Engineer: The binder covers a helical face of a hemerythrin-like domain-containing protein from Planctomycetia, where leucines and tyrosines lie among acidic and polar side chains.

The target sequence is: MSTLSSSKQTTIVNAAFLQEVKDSNYELWATLHELRELVETNETGDSCRKFVLSLEHLRDSLALEFSLEETYGYITGARVLRTDATGDAECTRRQHGALYLQLQEICEQAEEAEYRGTIARDLAELMEAYAAFDSSFLAHEALEARVIDASLGKSIEQFE

The starting design, a 64-residue minibinder, is: MRIRRYIRLGRYEFIKAVIELIKEFKESGSPESWKFLKEIIDNLPDKFLKEKLYKLFRFLRRRR

Predicted structure:
Amino acid sequence: MSTLSSSKQTTIVNAAFLQEVKDSNYELWATLHELRELVETNETGDSCRKFVLSLEHLRDSLALEFSLEETYGYITGARVLRTDATGDAECTRRQHGALYLQLQEICEQAEEAEYRGTIARDLAELMEAYAAFDSSFLAHEALEARVIDASLGKSIEQFE
Amino acid sequence: MRIRRYIRLGRYEFIKAVIELIKEFKESGSPESWKFLKEIIDNLPDKFLKEKLYKLFRFLRRRR
């Protein structure tokens, strides 16, 4: 046992729950696909309004997904024996805040541009910012999949 | 209760607080707790968020 572990929150992974949440959240994935298509077509008019609405829907879907993962999928607080999977799990969980804030900033900029009547002018920059978010989110998902796979490959009875 | 605090939180913190309440009430099993939580969701002004939380509420309640 290390006393250094007792001074930090330790994260246990409920991999089955994490996988179930991701498998069940059709709206999140559908919204991501819609936004990717809108960015690829890069058209104005109805596409601008649909883009802003889709950003807002994605933000709420992401907050819901991350909140479920943090509440049921990543369990913190109690002392456990440390593993490499535990460290990667905490890193992955901690990415949620930055990803949400990145998306929220895009939403706020899009809403402001829509309010000011400049959305068509600003759309390219907003879509570029979204593409950067999309890339960051996909990297996060890849890391989280690795955490899930590592957890499923272990005997969980060895760790409390 | 803590409704006033939850209403004044940011969108992400509010959603997380609702999910944490669902978890706490699921552990209690009280019908009064579920009615209270449903009332909180019913009074949300945001139709999209409300619909997502209703879906989550029914999903988590059925897994008791």

How do they fit together?

Analyst: Every structure and outcome here comes from computer prediction, with nothing measured at the bench. The binder's second helix runs along the target from Arg59 to Tyr72, while its fourth helix reaches the target's His57, Ser61 and Leu64, along with Glu27 and Glu20. Each step is compared with the baseline, the best design up to that point.

Engineer: What does R11L do, in the binder's second helix?

Analyst: It is predicted to destabilize the complex, so the baseline stands. The binder's Arg11 forms a salt bridge with the target's Asp60 and rests against its Arg59, despite their shared charge. Leucine cannot make that bridge, which may be the cost, but the variant has no reliable pose to inspect.

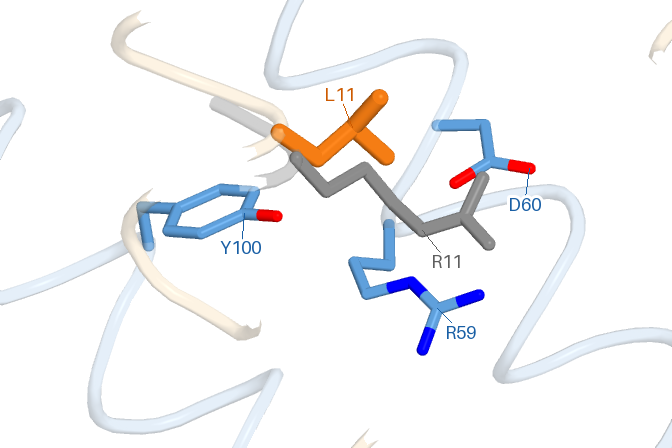
R11L is shown near the target's Arg59, Asp60 and Tyr100, with the old side chain gray, the new one orange and target residues blue. Throughout, dashed lines are the polar contacts of just the one model drawn; the text counts only contacts that most of the models share.

Engineer: And E20K, farther along that helix?

Analyst: Predicted binding is essentially unchanged, and the swap is left out. Glutamate and lysine both only graze the target's Thr71, so charge seems to matter little here. The binder's Leu56 loses contact with the target's Leu64 at no evident cost.

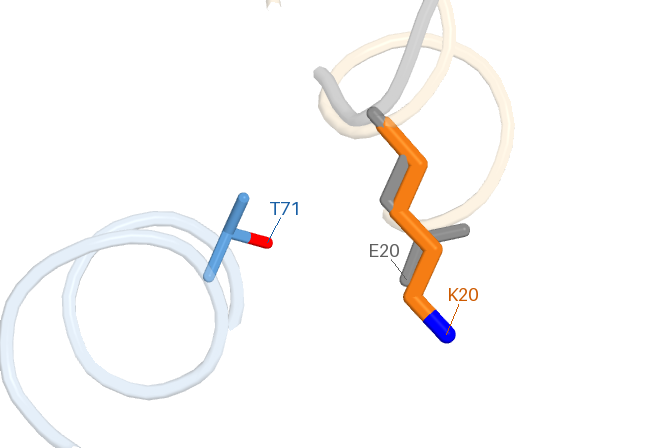
E20K is shown beside the target's Thr71.

Engineer: What about I15V?

Analyst: The predicted effect is neutral, so the baseline keeps isoleucine. Valine is one carbon smaller but still sits against the target's Ala63 and Leu64, suggesting that either branched side chain suits this nonpolar patch. A few contacts from the binder's fourth helix disappear without shifting the outcome.

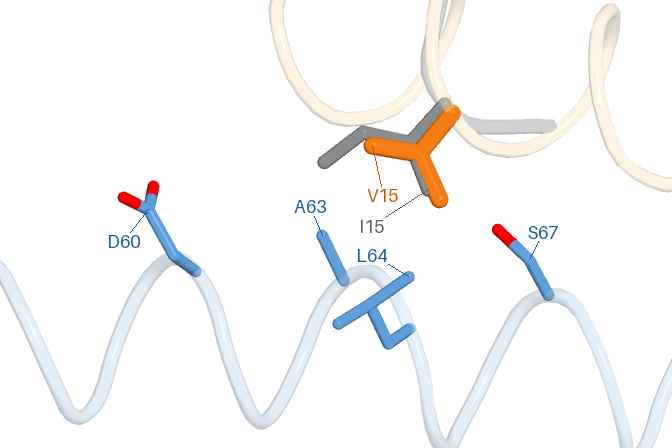
I15V is shown with the target's Asp60, Ala63, Leu64 and Ser67.

Engineer: Suppose Y12L, F48T, K52W and L53I go in together.

Analyst: That variant comes out far behind in the prediction and is dropped. In the baseline, the binder's Tyr12 lies against the target's Ala63, Phe66 and Tyr100 and hydrogen-bonds to Glu70. On the binder's fourth helix, Phe48 covers the target's His57 and Asp60, Lys52 bonds with its Glu27 and Ser61, and Leu53 skims its Leu64. The swaps remove aromatic rings and a positive charge from those sites, but the new pose is uncertain and no single swap can be blamed.

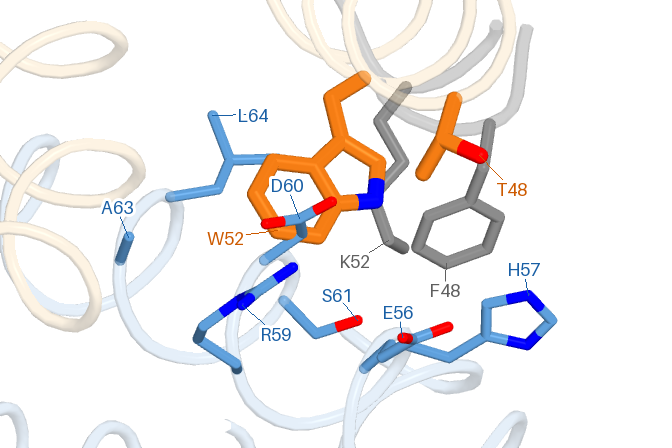
K52W and F48T are shown with the variant laid onto the earlier design's pose, near the target's His57, Asp60, Ser61 and Leu64.

Engineer: How does F48R fare alone?

Analyst: It is predicted to boost binding and becomes the baseline. Phenylalanine leans on the target's His57 and Asp60, whereas arginine keeps the His57 contact and adds a hydrogen bond to it. A long hydrogen-bond donor plausibly suits this polar patch better than a nonpolar ring.

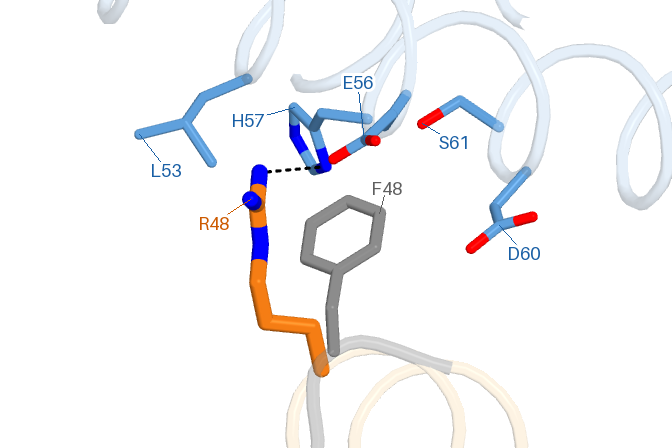
F48R is shown with the target's Glu56, His57, Asp60 and Ser61.

Engineer: With Arg48 in the binder, what does R11L do?

Analyst: Predicted binding is weaker, and arginine stays. This time there is a pose, in which leucine only brushes the target's Asp60 and Tyr100. The salt bridge and the packing against the target's Arg59 are gone, and a new contact between the binder's Leu53 and the target's Leu64 apparently cannot compensate.

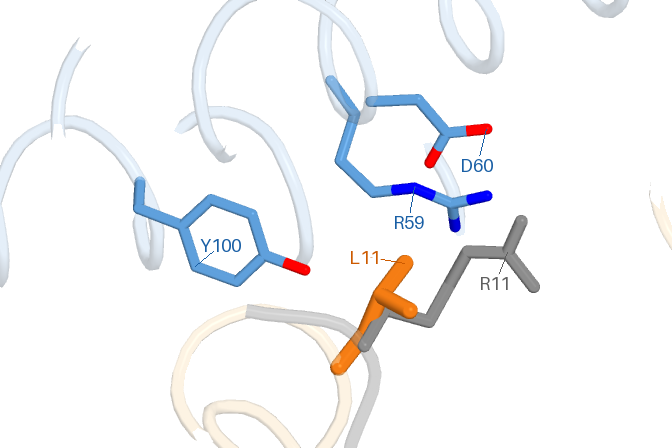
R11L is shown with the target's Arg59, Asp60 and Tyr100.

Engineer: What happens with K16M, in the second helix?

Analyst: The predicted effect is negative, so lysine is retained. Both side chains lie along the target's Ser67 and Glu70, but only lysine makes a salt bridge with Glu70. Because the packing survives, the missing charge is the likely cause.

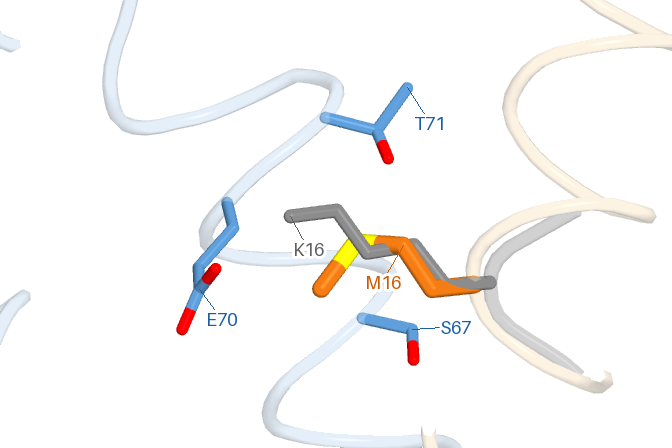
K16M is shown beside the target's Ser67, Glu70 and Thr71.

Engineer: And N43A, in the binder's third helix?

Analyst: The prediction is level with the baseline, which stays as it is. Neither asparagine nor alanine makes a lasting contact with the target.

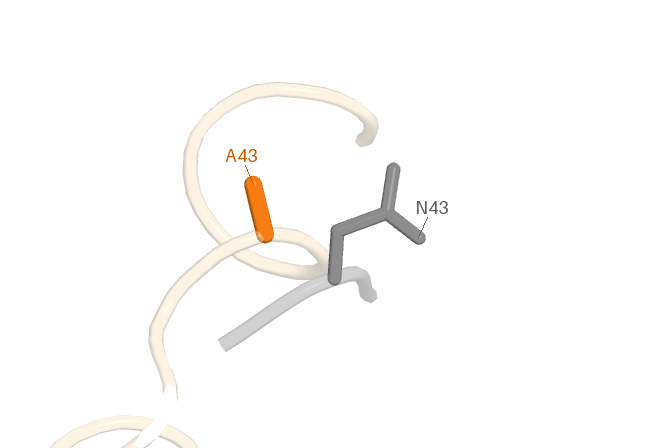
N43A is shown, with no target residue close enough to draw.

Engineer: What about E39R, in the same helix?

Analyst: Predicted binding holds steady, and the swap is not adopted. Neither side chain engages the target, so even a charge reversal probably has no partner to act on.

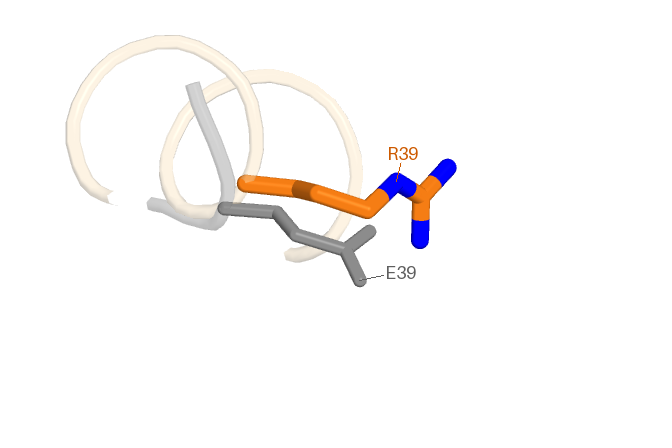
E39R is shown, with no target residue in range.

Engineer: What does I7M do, in the binder's first helix?

Analyst: It is predicted to stabilize the complex and is carried forward. Neither isoleucine nor methionine touches the target consistently, although the binder's Leu49 now settles against the target's Asp60. The flexible methionine might alter how the binder's helices sit, but the contacts do not establish a cause.

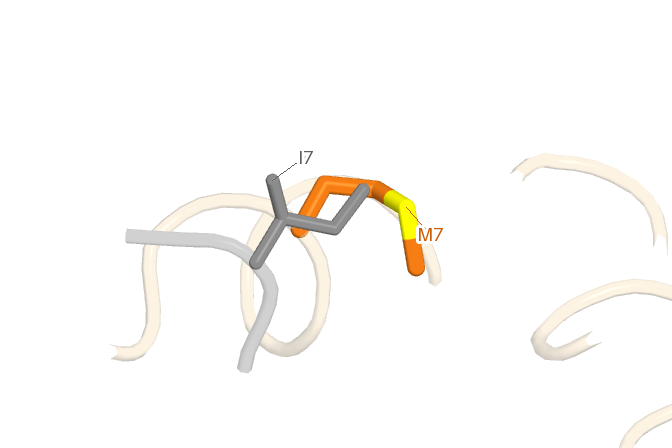
I7M is shown, with no target residue near enough to appear.

Engineer: How about I22L, in the second helix?

Analyst: It comes out behind in the prediction, so isoleucine remains. Both side chains only skim the target's Tyr72. Elsewhere, the binder's Leu49 and Leu56 lose their contacts with the target's Asp60 and Leu64, respectively. The different branching may disturb the binder's own packing.

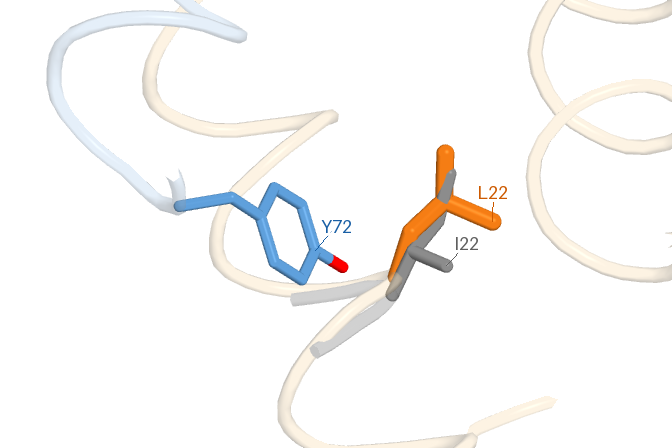
I22L is shown next to the target's Tyr72.

Engineer: And R11L, now that the binder carries Met7?

Analyst: It is predicted to diminish binding sharply and is set aside. Leucine again trades the salt bridge for glancing contact with the target's Asp60 and Tyr100. The binder's Leu49 and Leu56 also slip off the target's Asp60 and Leu64, so the disruption appears to spread to the fourth helix.

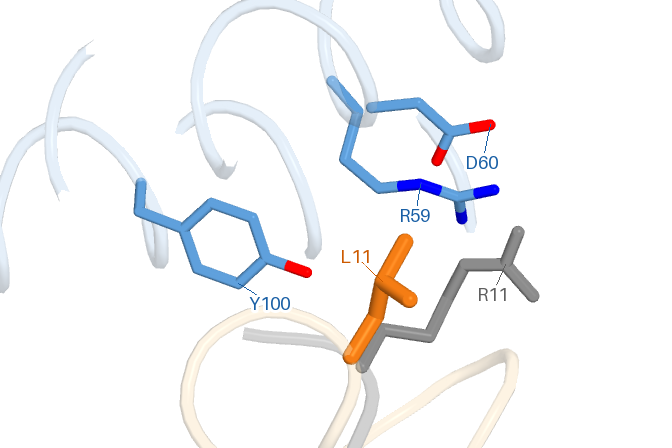
R11L is shown among the target's Arg59, Asp60 and Tyr100.

Engineer: What does I19V change?

Analyst: The predicted effect is negligible, and the baseline is kept. Valine reaches the same target residues as isoleucine: Ser67, Leu68, Thr71 and Tyr72. The binder's Lys16 gains a backbone hydrogen bond to the target's Ser67, with no clear benefit. The extra carbon seems dispensable here too.

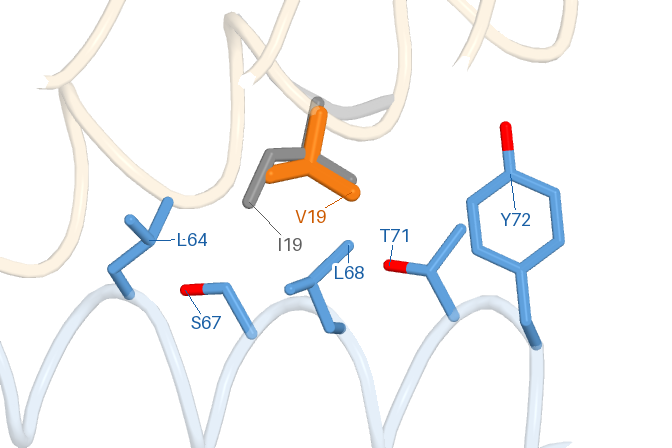
I19V is shown with the target's Leu64, Ser67, Leu68, Thr71 and Tyr72.

Engineer: And K52R, in the fourth helix?

Analyst: It ties with the baseline in the prediction and is not taken up. Arginine preserves lysine's hydrogen bond to the target's Ser61 and its contact with Leu64, and adds packing against His57 and Ser61. It gives up the target's Glu27 salt bridge and Asp60 contact, and some packing elsewhere goes too. Gains and losses may simply cancel.

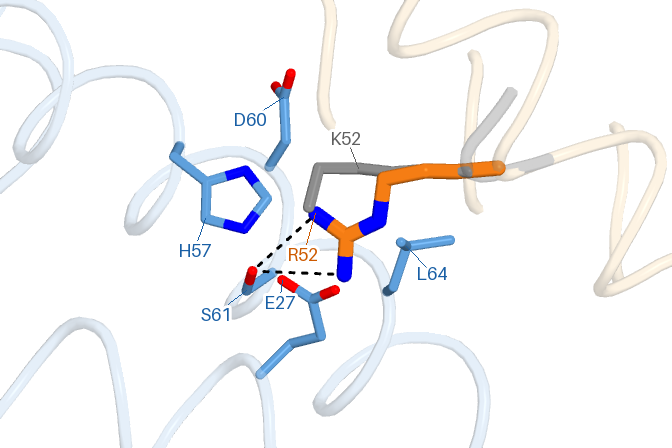
K52R is shown with the target's Glu27, His57, Asp60, Ser61 and Leu64.

Engineer: What happens with R11E?

Analyst: Predicted binding is much weaker, so the binder keeps Arg11. No dependable pose emerges. Glutamate could in principle pair with the target's Arg59, but it would also put a negative charge beside Asp60. Together with the leucine results, this suggests that pairing with Asp60 matters more than avoiding Arg59.

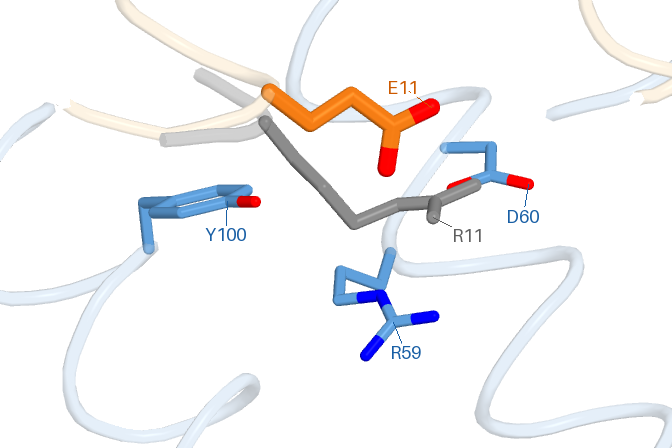
R11E is shown near the target's Arg59, Asp60 and Tyr100.

Engineer: How does the combination of I15V, I19V, K52R and F59K fare?

Analyst: It comes out ahead in the prediction, and all four swaps enter the baseline. The valines retain most of the isoleucines' packing. The binder's Arg52 now keeps the salt bridge to the target's Glu27 and the hydrogen bond to Ser61, while also bonding to the side chain and backbone of His57. The binder's Phe59 only grazes the target's Glu20 and Ser24, and its replacement has no steady contact. The binder's Leu60 also lets go of the target's Leu68 and Tyr72.

The richer polar network may help, but the first three swaps are each neutral alone on earlier baselines and F59K has no separate test, so the credit belongs to the set.

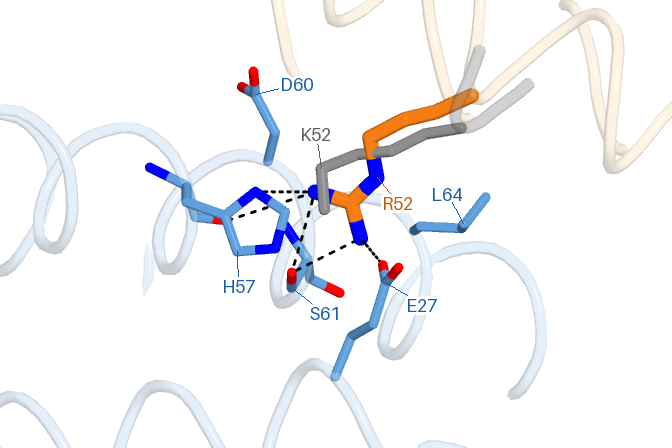
K52R is shown among the target's Glu27, His57, Asp60, Ser61 and Leu64.

Engineer: What about K16N?

Analyst: The predicted effect is strongly negative, and the swap is discarded. The binder's Lys16 spans the target's Ser67 and Glu70, with a backbone hydrogen bond to the former and a salt bridge to the latter. Asparagine is shorter and uncharged, and gives no trustworthy pose. Considered alongside methionine, it suggests that both charge and reach count here.

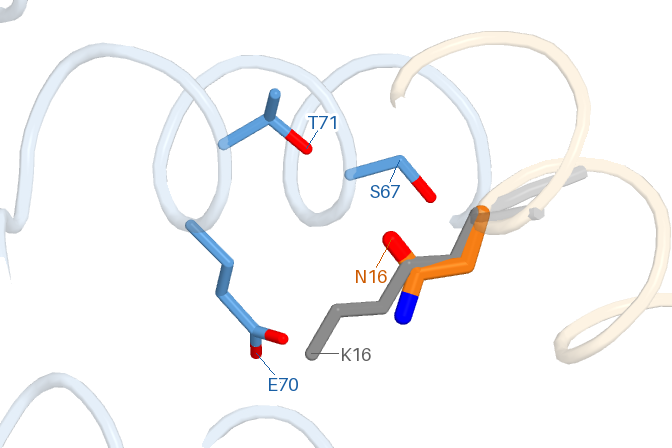
K16N is shown near the target's Ser67, Glu70 and Thr71.

Engineer: And L37V, in the third helix?

Analyst: Predicted binding is stronger, making this the baseline. Neither side chain has a stable contact with the target. The binder's Leu60 regains the target's Leu68, while the binder's Lys23 loses a hydrogen bond to the backbone of the target's Thr71. A shift within the binder is possible, but these contacts leave the gain unexplained.

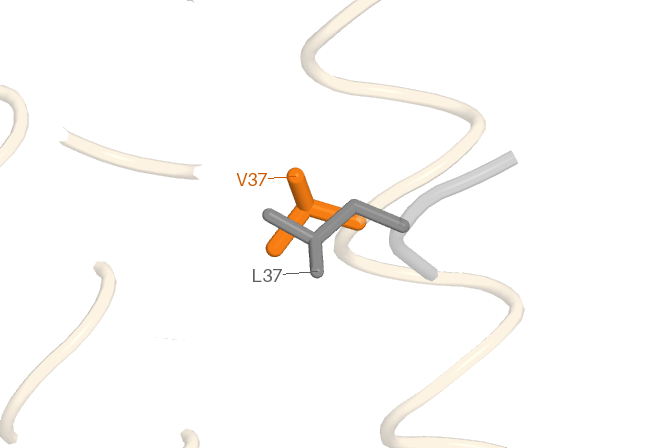
L37V is shown, with no target residue close enough to include.

Engineer: What does K26E do, in the second helix?

Analyst: It is predicted to destabilize the complex, so lysine stays. Lysine has no regular target contact, whereas glutamate hydrogen-bonds to the target's Tyr72, and the binder's Lys59 gains a bond to the target's Ser24. Those additions do not explain the decline. Extra negative charge near an acidic surface may be unfavorable, though the neutral charge reversals at binder positions 20 and 39 argue against a general rule.

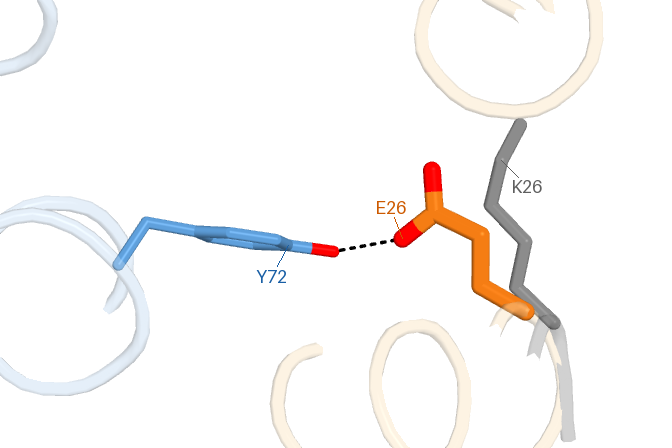
K26E is shown beside the target's Tyr72.

Engineer: Which design is best overall?

Analyst: The one carrying I7M, I15V, I19V, L37V, F48R, K52R and F59K. It comes out far ahead of the start in the prediction, with a confidently modelled interface.

Its sequence is: MRIRRYMRLGRYEFVKAVVELIKEFKESGSPESWKFVKEIIDNLPDKRLKERLYKLFRKLRRRR

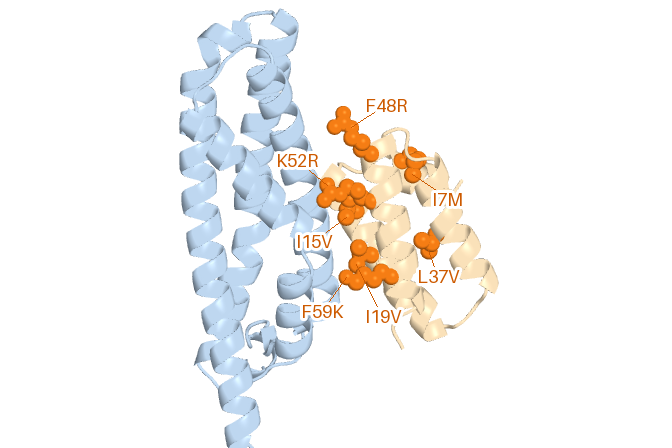
The whole final complex is shown with the target pale blue, the binder pale orange and the side chains that differ from the start as orange spheres.

Engineer: So what does this target want from a binder?

Analyst: The predictions favor nonpolar packing flanked by long, positively charged side chains. The clearest preferences are the binder's Arg11 for the target's Asp60, and its Lys16 for the target's Glu70. The binder's Arg52 links the target's Glu27, His57 and Ser61, though lysine does about as well in a single swap. Arginine is also favored over phenylalanine at binder position 48, even if its contact with the target's His57 does not persist in the final model.

For packing, valine or isoleucine at binder positions 15 and 19 fits the target's stretch from Ala63 to Tyr72, with the binder's Leu56 and Leu60 meeting the target's Leu68. The binder's Tyr12 covers the target's Phe66 and Tyr100 and bonds to Glu70, though its contribution is never isolated. Away from the interface, the predictions favor Met7 and Val37 in the binder, for unclear reasons.

They argue against leucine or glutamate at binder position 11, uncharged replacements at 16, leucine at 22 and glutamate at 26. Above all, they favor keeping the positive charges that reach the target's Asp60 and Glu70.